The target is the 3-hydroxyacyl-[acyl-carrier-protein] dehydratase FabZ from Planctomycetaceae.

Target sequence: MDQEQIKECIPHRDPFLWIDEVLELSENNIHATTYINPDLPVFQGHYPDFPIMPGVLQIEMALQAGAILISRKHALEADKVPVATRINNVKFKHMVRPGDTANVYVEVTERLKDTFYMTGKIVVDGQTCTRLDFAATATDSPG

Starting nanobody, numbered sequentially along the chain: EVQLVESGGGVVQPGGSLRLSCVASRITYGLGQMAWYRQTPGNQRDWLATISYDGATNYADSVKGRFTVSRDNAKNTVYLQMNSLRPEDTALYYCRDNLRGYWGQGTLVTVSS

Predicted complex (target, then binder):
């Protein structure tokens, strides 16, 4: 799944689309990738002499991967989209740096009606950099 | 931009069946999550069914067990099989690209004796 196919699944667009490619997709699991481009504007301020990918943007990568999984594998009511309603148990273990390729893994662990409970992790070079739990609930689409 | 065209509407007796089609054209990447709606005069559109790209489905209670949504991704086409039709199913039926918000022009279904 390339980025144009990803845009058919979720409403996110540049400059806030954080998933480049989906490599594997099943009913409850997604493996996506994103290249941590050194030219991203965020590195001008985070941090000027020590660029690192902000942890909150890594969380957003997991949220977007979860949204793709739900959109492709789970039918929602009406014109709803999943929106994060809870993020918890976040652990940042290793830095993600310019030039890395982030491997984003999300698993749906439970679904209750239109609420999805998920776990996510960001892996670079086989090392888990970030892990989290989160929930998304279907809500009316923007627009 | 995506263009959606519904077809297969017509006049049918109570207890009868119809199969609606929705064909998408002018698409570059394929269809995402698609839905069926219906509308009677003076009312807002009512959601009936949703189908994901990979075939997961969800139905409104009013049509569950009578209507079946399906898709053929190779043809960019979504179907609505309507069985055990009732006079209250008389409406203009629309398909929708849920993500992009595009609507078709609709196809009329009339259920009358």
């Amino acid at each position: 799944m390339d980025q144009e196919q990803i845009k058919e699944c979720i409403p996110h667009r540049d400059p806030f689309l954080w998933i480049d490619e989906v490599l594997e997709l099943s009913e409850n699991n997604i493996h996506a990738t994103t290249y941590i481009n050194p030219d991203l504007p965020v590195f001008q301020g985070h941090y000027p002499d020590f660029p690192i990918m902000p942890g909150v943007l890594q969380i957003e990568m997991a949220l977007q991967a979860g949204a793709i999984l739900i959109s492709r594998k789970h039918a929602l009511e009406a014109d709803k989209v999943p929106v994060a309603t809870r993020i918890n148990n976040v652990k940042f273990k290793h830095m993600v740096r310019p030039g890395d390729t982030a491997n984003v893994y999300v698993e749906v662990t439970e679904r209750l009606k239109d609420t999805f409970y998920m776990t996510g992790k960001i892996v670079v070079d086989g090392q888990t950099c970030t892990r989290l739990d989160f929930a998304a609930t279907a809500t009316d689409s923007p627009g | 931009e995506v263009q959606l065209v519904e077809s297969g509407g017509g006049v049918v007796q109570p207890g009868g069946s119809l199969r609606l089609s929705c064909v998408a054209s002018r698409i570059t990447y394929g269809l995402g999550q698609m839905a069926w709606y219906r509308q009677t005069p003076g009312n807002q559109r009512d959601w009936l069914a949703t189908i994901s790209y990979d075939g997961a489905t969800n139905y409104a209670d009013s049509v569950k067990g009578r209507f079946t949504v399906s898709r053929d991704n190779a043809k960019n086409t979504v179907y609505l099989q309507m069985n055990s039709l009732r006079p209250e199913d008389t409406a203009l039926y629309y398909c929708r690209d849920n993500l992009r918000g595009y609507w078709g022009q609709g196809t009329l279904v009339t259920v009358s004796s």

All structures and binding outcomes here are computer predictions, not measurements.

What happens when the binder's CDR2 takes the swap N58K?

Result: The swap is predicted to be beneficial, and this design becomes the template for further swaps. N58 rests against the target's A75, whereas the longer lysine lies along E77 and forms salt bridges with E77 and D114. Pairing with these acids probably outweighs the cost of bringing a positive charge near the target's R111.

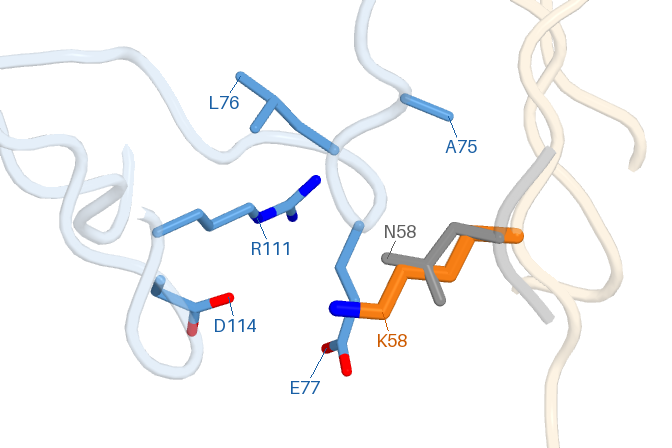
N58K, with the old side chain in gray, the new one in orange, and target residues including A75, E77, R111 and D114 in blue. These views use one predicted model apiece and draw its polar contacts as dashes; only those that persist from model to model count as bonds in the text.

How does a tryptophan fare nearby in CDR2, as D54W?

Result: It scores far below the template. The binder's D54 forms salt bridges with R72 and K73, at the end of a target helix, and shares a backbone hydrogen bond with R72. The variant has no reliable docked position, plausibly because a bulky, neutral ring cannot replace that charge pairing.

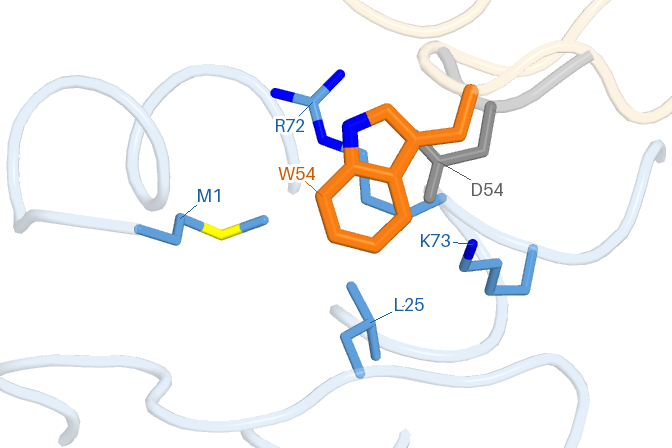
D54W beside the target's L25, R72 and K73.

What about Q33L in CDR1, together with D54L and K58S?

Result: This is a large predicted loss. The binder's Q33 hydrogen-bonds to the target backbone at S71, H74 and L76, which a leucine side chain cannot do. The other swaps remove the charges behind the CDR2 salt bridges. No dependable complex emerges, and the blame cannot be divided among the three.

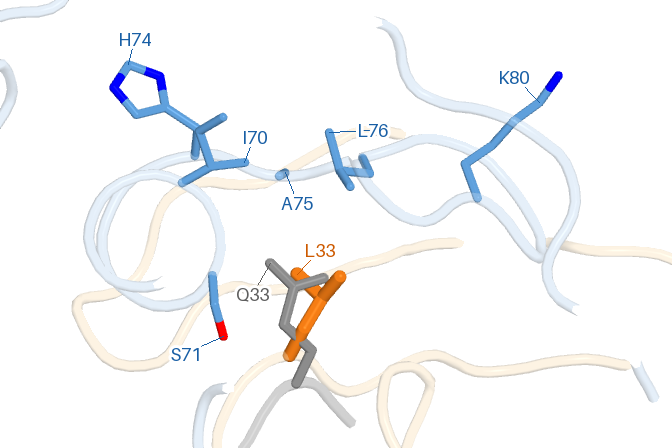
Q33L with the target's S71, H74, A75 and L76.

How does a more hydrophobic CDR2 do, with Y53F, D54L and K58F?

Result: The trio is predicted to be strongly deleterious. In the template, Y53 leans on the target's R72, while D54 and K58 meet opposite charges. The variant cannot be placed with confidence, which suggests that these greasy side chains, taken together, are a poor trade for the polar ones.

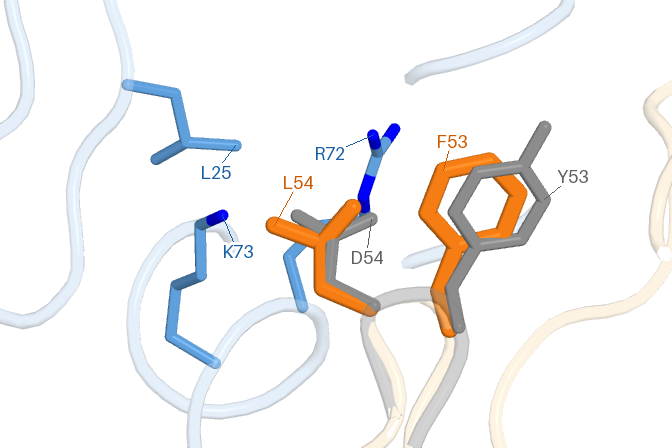
D54L and Y53F laid onto the template's pose, near the target's L25, R72 and K73.

What if D54S is paired with A56W?

Result: The pair scores far below the template, and its binding geometry is uncertain. Serine is small and polar but offers the target's R72 and K73 no charge. Tryptophan may also crowd the spot where the binder's A56 touches the target's H74.

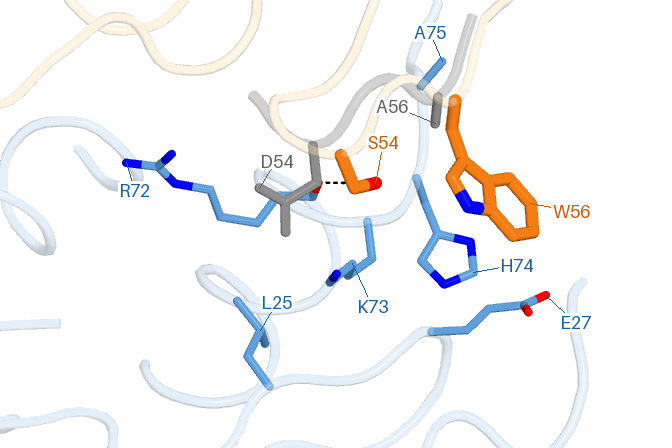
D54S and A56W beside the target's R72, K73 and H74.

What comes of one swap in each CDR: G30F, S52E and L99E?

Result: A large predicted loss follows, with no trustworthy pose. The binder's G30 only grazes the target's E8, but S52 hydrogen-bonds to the backbone of target R72, and L99 sits against target I10 and P11. Glutamate may suit neither the backbone site nor the nonpolar patch, though this trial isolates neither effect.

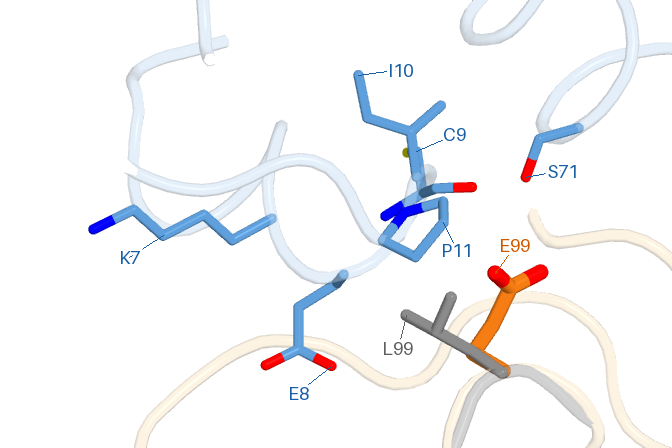
L99E laid onto the template's pose, with the target's K7 through P11.

How do Y29F, S52G and D54E perform together?

Result: They are predicted to be strongly deleterious. The binder's Y29, which touches the target's E4, loses its hydroxyl, S52 loses its side chain, and D54 grows longer while staying acidic. With no reliable complex to inspect, whether glutamate alone could serve at position 54 remains open.

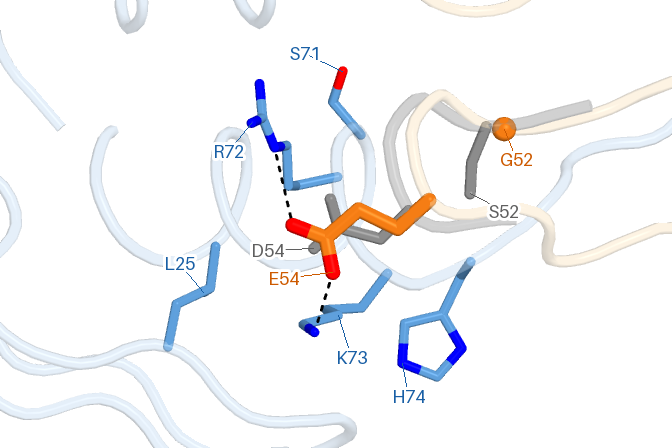
D54E and S52G near the target's S71, R72, K73 and H74.

What does Q33D do by itself?

Result: It scores far below the template and leaves the binder without a convincing placement. Glutamine's amide can donate hydrogen bonds to the target backbone around S71, H74 and L76. Aspartate is shorter, cannot donate, and would probably point a negative charge at carbonyl oxygens.

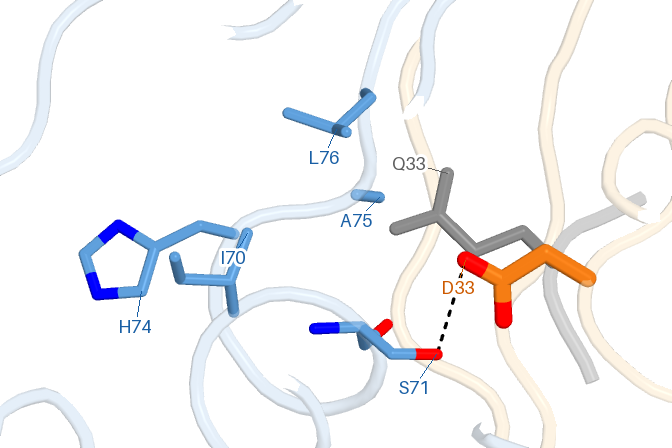
Q33D with the target's I70, S71, H74, A75 and L76.

And S52G on its own?

Result: This too is a large predicted loss, with no settled pose. Glycine removes the hydroxyl that bonds to the backbone of the target's R72, and it may loosen CDR2 as well. This swap could be enough to explain the earlier loss alongside Y29F and D54E.

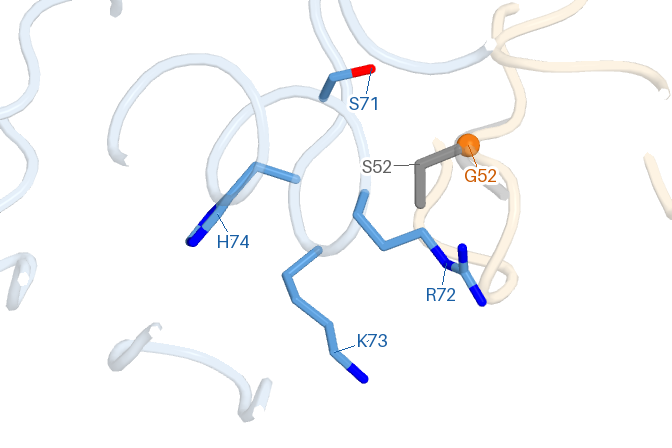
S52G beside the target's S71 through H74.

What happens when Y53F is combined with L99K in CDR3?

Result: The combination is predicted to be strongly deleterious, and the docking becomes uncertain. Phenylalanine retains the ring that meets the target's R72, while lysine brings a charge toward the target's nonpolar I10 and P11. Chemistry makes lysine the likelier cause, but neither swap is tested alone.

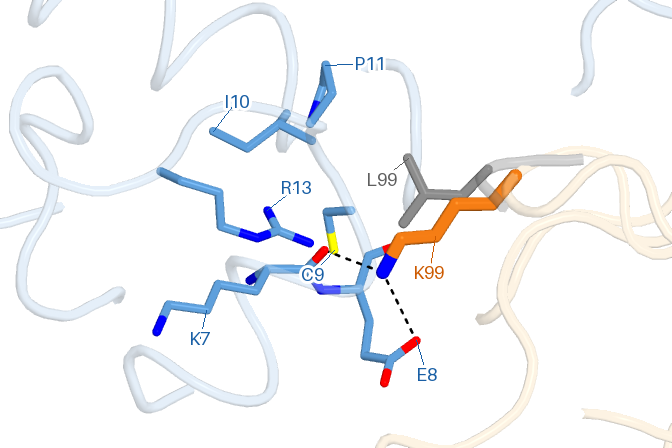
L99K with the target's E8, C9, I10, P11 and R13.

How do S52T and K58L fare as a pair?

Result: They bring a large predicted gain, and both enter the template. T52 keeps the hydrogen bond to the backbone of the target's R72 and, with its extra methyl group, nestles against R72, H74 and A75. L58 gives up the lysine's salt bridges and lies across the target's A75, L76 and E77. The binder's Q33 also gains a hydrogen bond to the backbone of target I70. A closer fit around this loop seems to be worth more than the lost charge pairs, although the credit belongs to the swaps jointly.

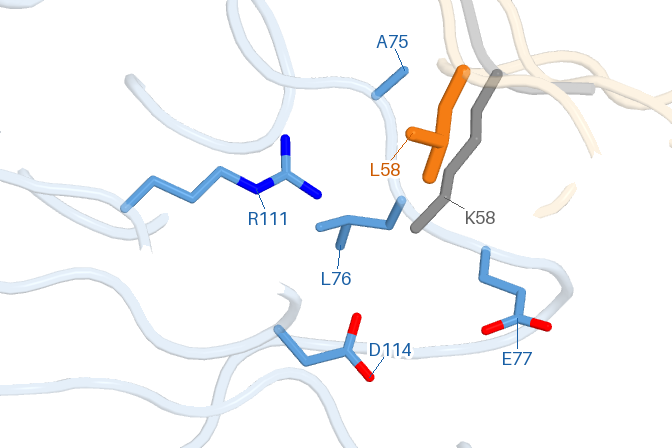
K58L with the target's A75, L76, E77, R111 and D114.

What if that threonine becomes an aspartate, T52D?

Result: The variant scores far below the new template, with no credible bound arrangement. Aspartate lacks both the hydroxyl donor and the methyl group, and its charge is probably unwelcome so close to the backbone of the target's R72.

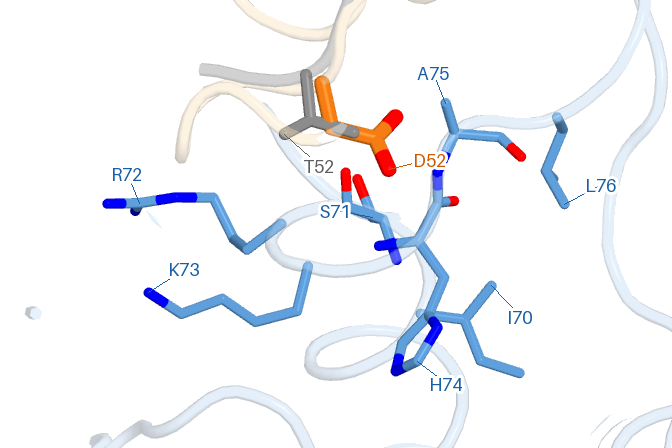
T52D laid onto the template's pose, among the target's I70 through L76.

How does a smaller polar residue do in CDR1, as Q33S?

Result: It is predicted to be deleterious. Q33 now bonds to the target backbone at I70, S71, H74 and L76 and touches A75, whereas serine makes no lasting contact with the target. Serine can donate a hydrogen bond, so the likely problem is reach.

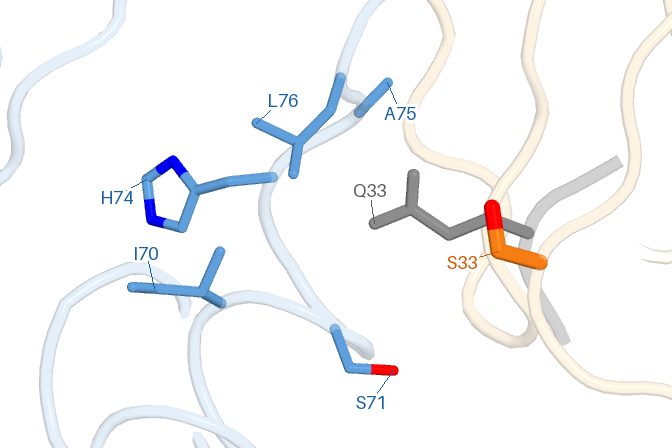
Q33S beside the target's I70, S71, H74 and L76.

What do Y29H, G30S and L99F do together?

Result: The design scores far above the template and replaces it, carrying all three swaps forward. Where L99 touches the target's E8, C9 and P11, the broader phenylalanine ring covers the whole stretch from K7 to P11. The binder's N98 also picks up contact with the target's D79. Positions 29 and 30 only brush target E8, before and after, so F99 is the most plausible source of the gain, though no variant isolates it.

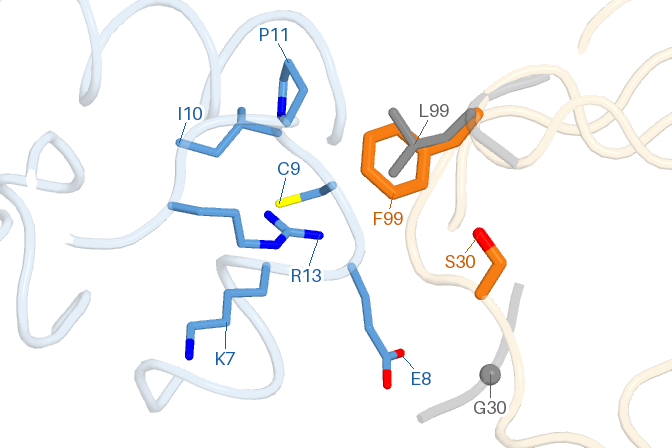
L99F and G30S with the target's K7 through P11 and R13.

What is the effect of Q33I, D54Q and N98F?

Result: The predicted loss is large, and no pose is well supported. Each swap removes polar chemistry that the template uses. Q33 bonds to the target backbone, D54 pairs with target R72 and K73, and N98, in CDR3, hydrogen-bonds to the backbone of target A78.

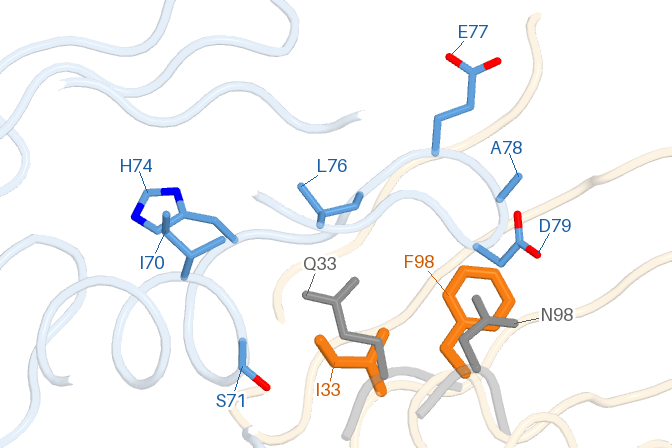
Q33I and N98F laid onto the template's pose, near the target's S71, H74, A78 and D79.

What about keeping the amide on a shorter side chain, with Q33N?

Result: This is a predicted loss. Asparagine still bonds to the backbone of the target's S71 but misses I70, H74 and L76. Nearby, the binder's L31 stops packing against target Q5 and E8, and G32 loses its backbone hydrogen bond with E8. Glutamine's extra methylene appears to matter both for reach and for seating CDR1.

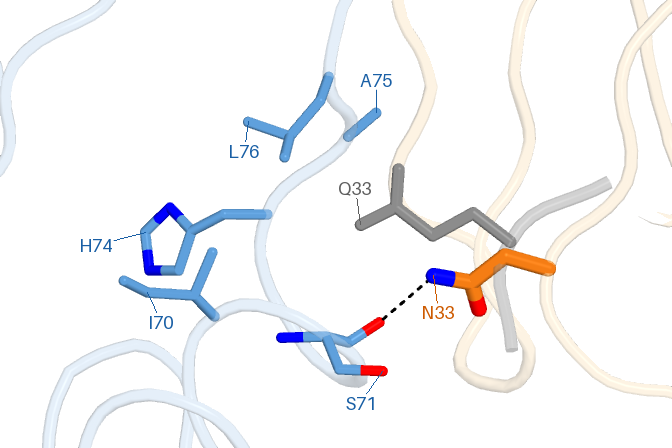
Q33N with the target's I70, S71, H74 and L76.

What happens if S30G, T52S and F99L restore three starting residues?

Result: The reversal is predicted to be strongly deleterious. S52 keeps its hydrogen bond but loses threonine's packing against the target's R72, H74 and A75. L99 reaches target E8, I10 and P11 but not K7 or C9, and the binder's L31 and G32 lose contacts too. Since H29 and L58 remain, they seem insufficient to sustain the earlier gains by themselves.

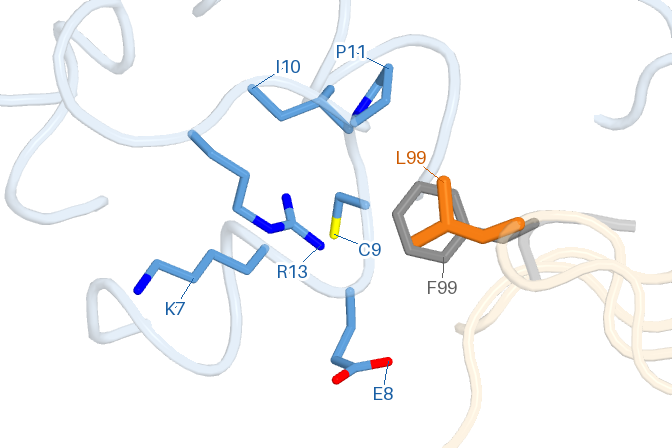
F99L beside the target's K7 through P11.

How do two branched hydrophobic residues, Q33I and F99V, compare?

Result: They score below the template. I33 touches the target's S71 without any of glutamine's hydrogen bonds, and the small V99 reaches only the target's E8 and C9. Contacts from the binder's L31 and G32 again drop away. A complex is still predicted, which hints that Q33I alone does not explain the larger loss seen with D54Q and N98F.

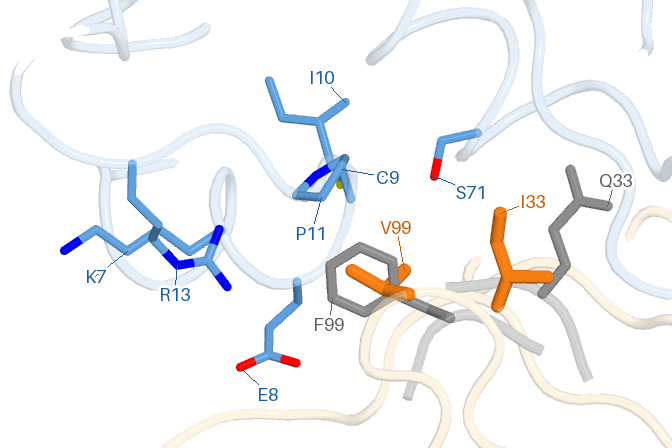
F99V and Q33I with the target's K7 through P11 and S71.

The best design overall carries Y29H, G30S, S52T, N58L and L99F. It scores far above the starting nanobody, and its interface is predicted with confidence.

Final sequence: EVQLVESGGGVVQPGGSLRLSCVASRITHSLGQMAWYRQTPGNQRDWLATITYDGATLYADSVKGRFTVSRDNAKNTVYLQMNSLRPEDTALYYCRDNFRGYWGQGTLVTVSS

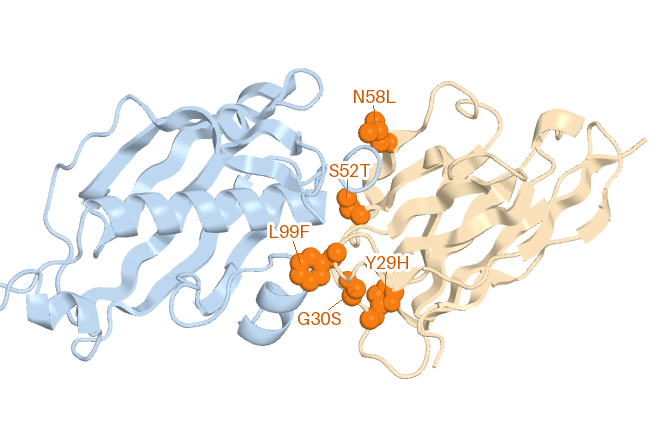
The whole final complex, with the target in pale blue, the binder in pale orange and the side chains that differ from the start as orange spheres.

The predictions favor a binder that grips the target's helix end and loop from I70 to D79, largely through backbone hydrogen bonds and close packing. Binder position 33 needs glutamine's long, neutral amide. Position 52 does best with threonine, which supplies a hydroxyl and a packing surface, in company with leucine at 58. Aspartate at 54 complements the target's R72 and K73, and every variant that replaces it scores far lower, although only tryptophan is tested alone. The binder's W47, T50, Y53, R96 and N98 complete this side of the interface, but their individual worth is untested.

On the target's other patch, K7 to P11, the predictions favor a broad hydrophobic side chain such as phenylalanine at binder position 99, with the backbone of the binder's L31 and G32 bonding to target E8. Binder positions 29 and 30 make little direct contact.

The changes to avoid are shortening Q33 or making it hydrophobic, stripping the hydroxyl from position 52, putting an acid at either site, and giving up D54. Charged or smaller residues at 99 also look unfavorable, though that evidence comes only from combined swaps.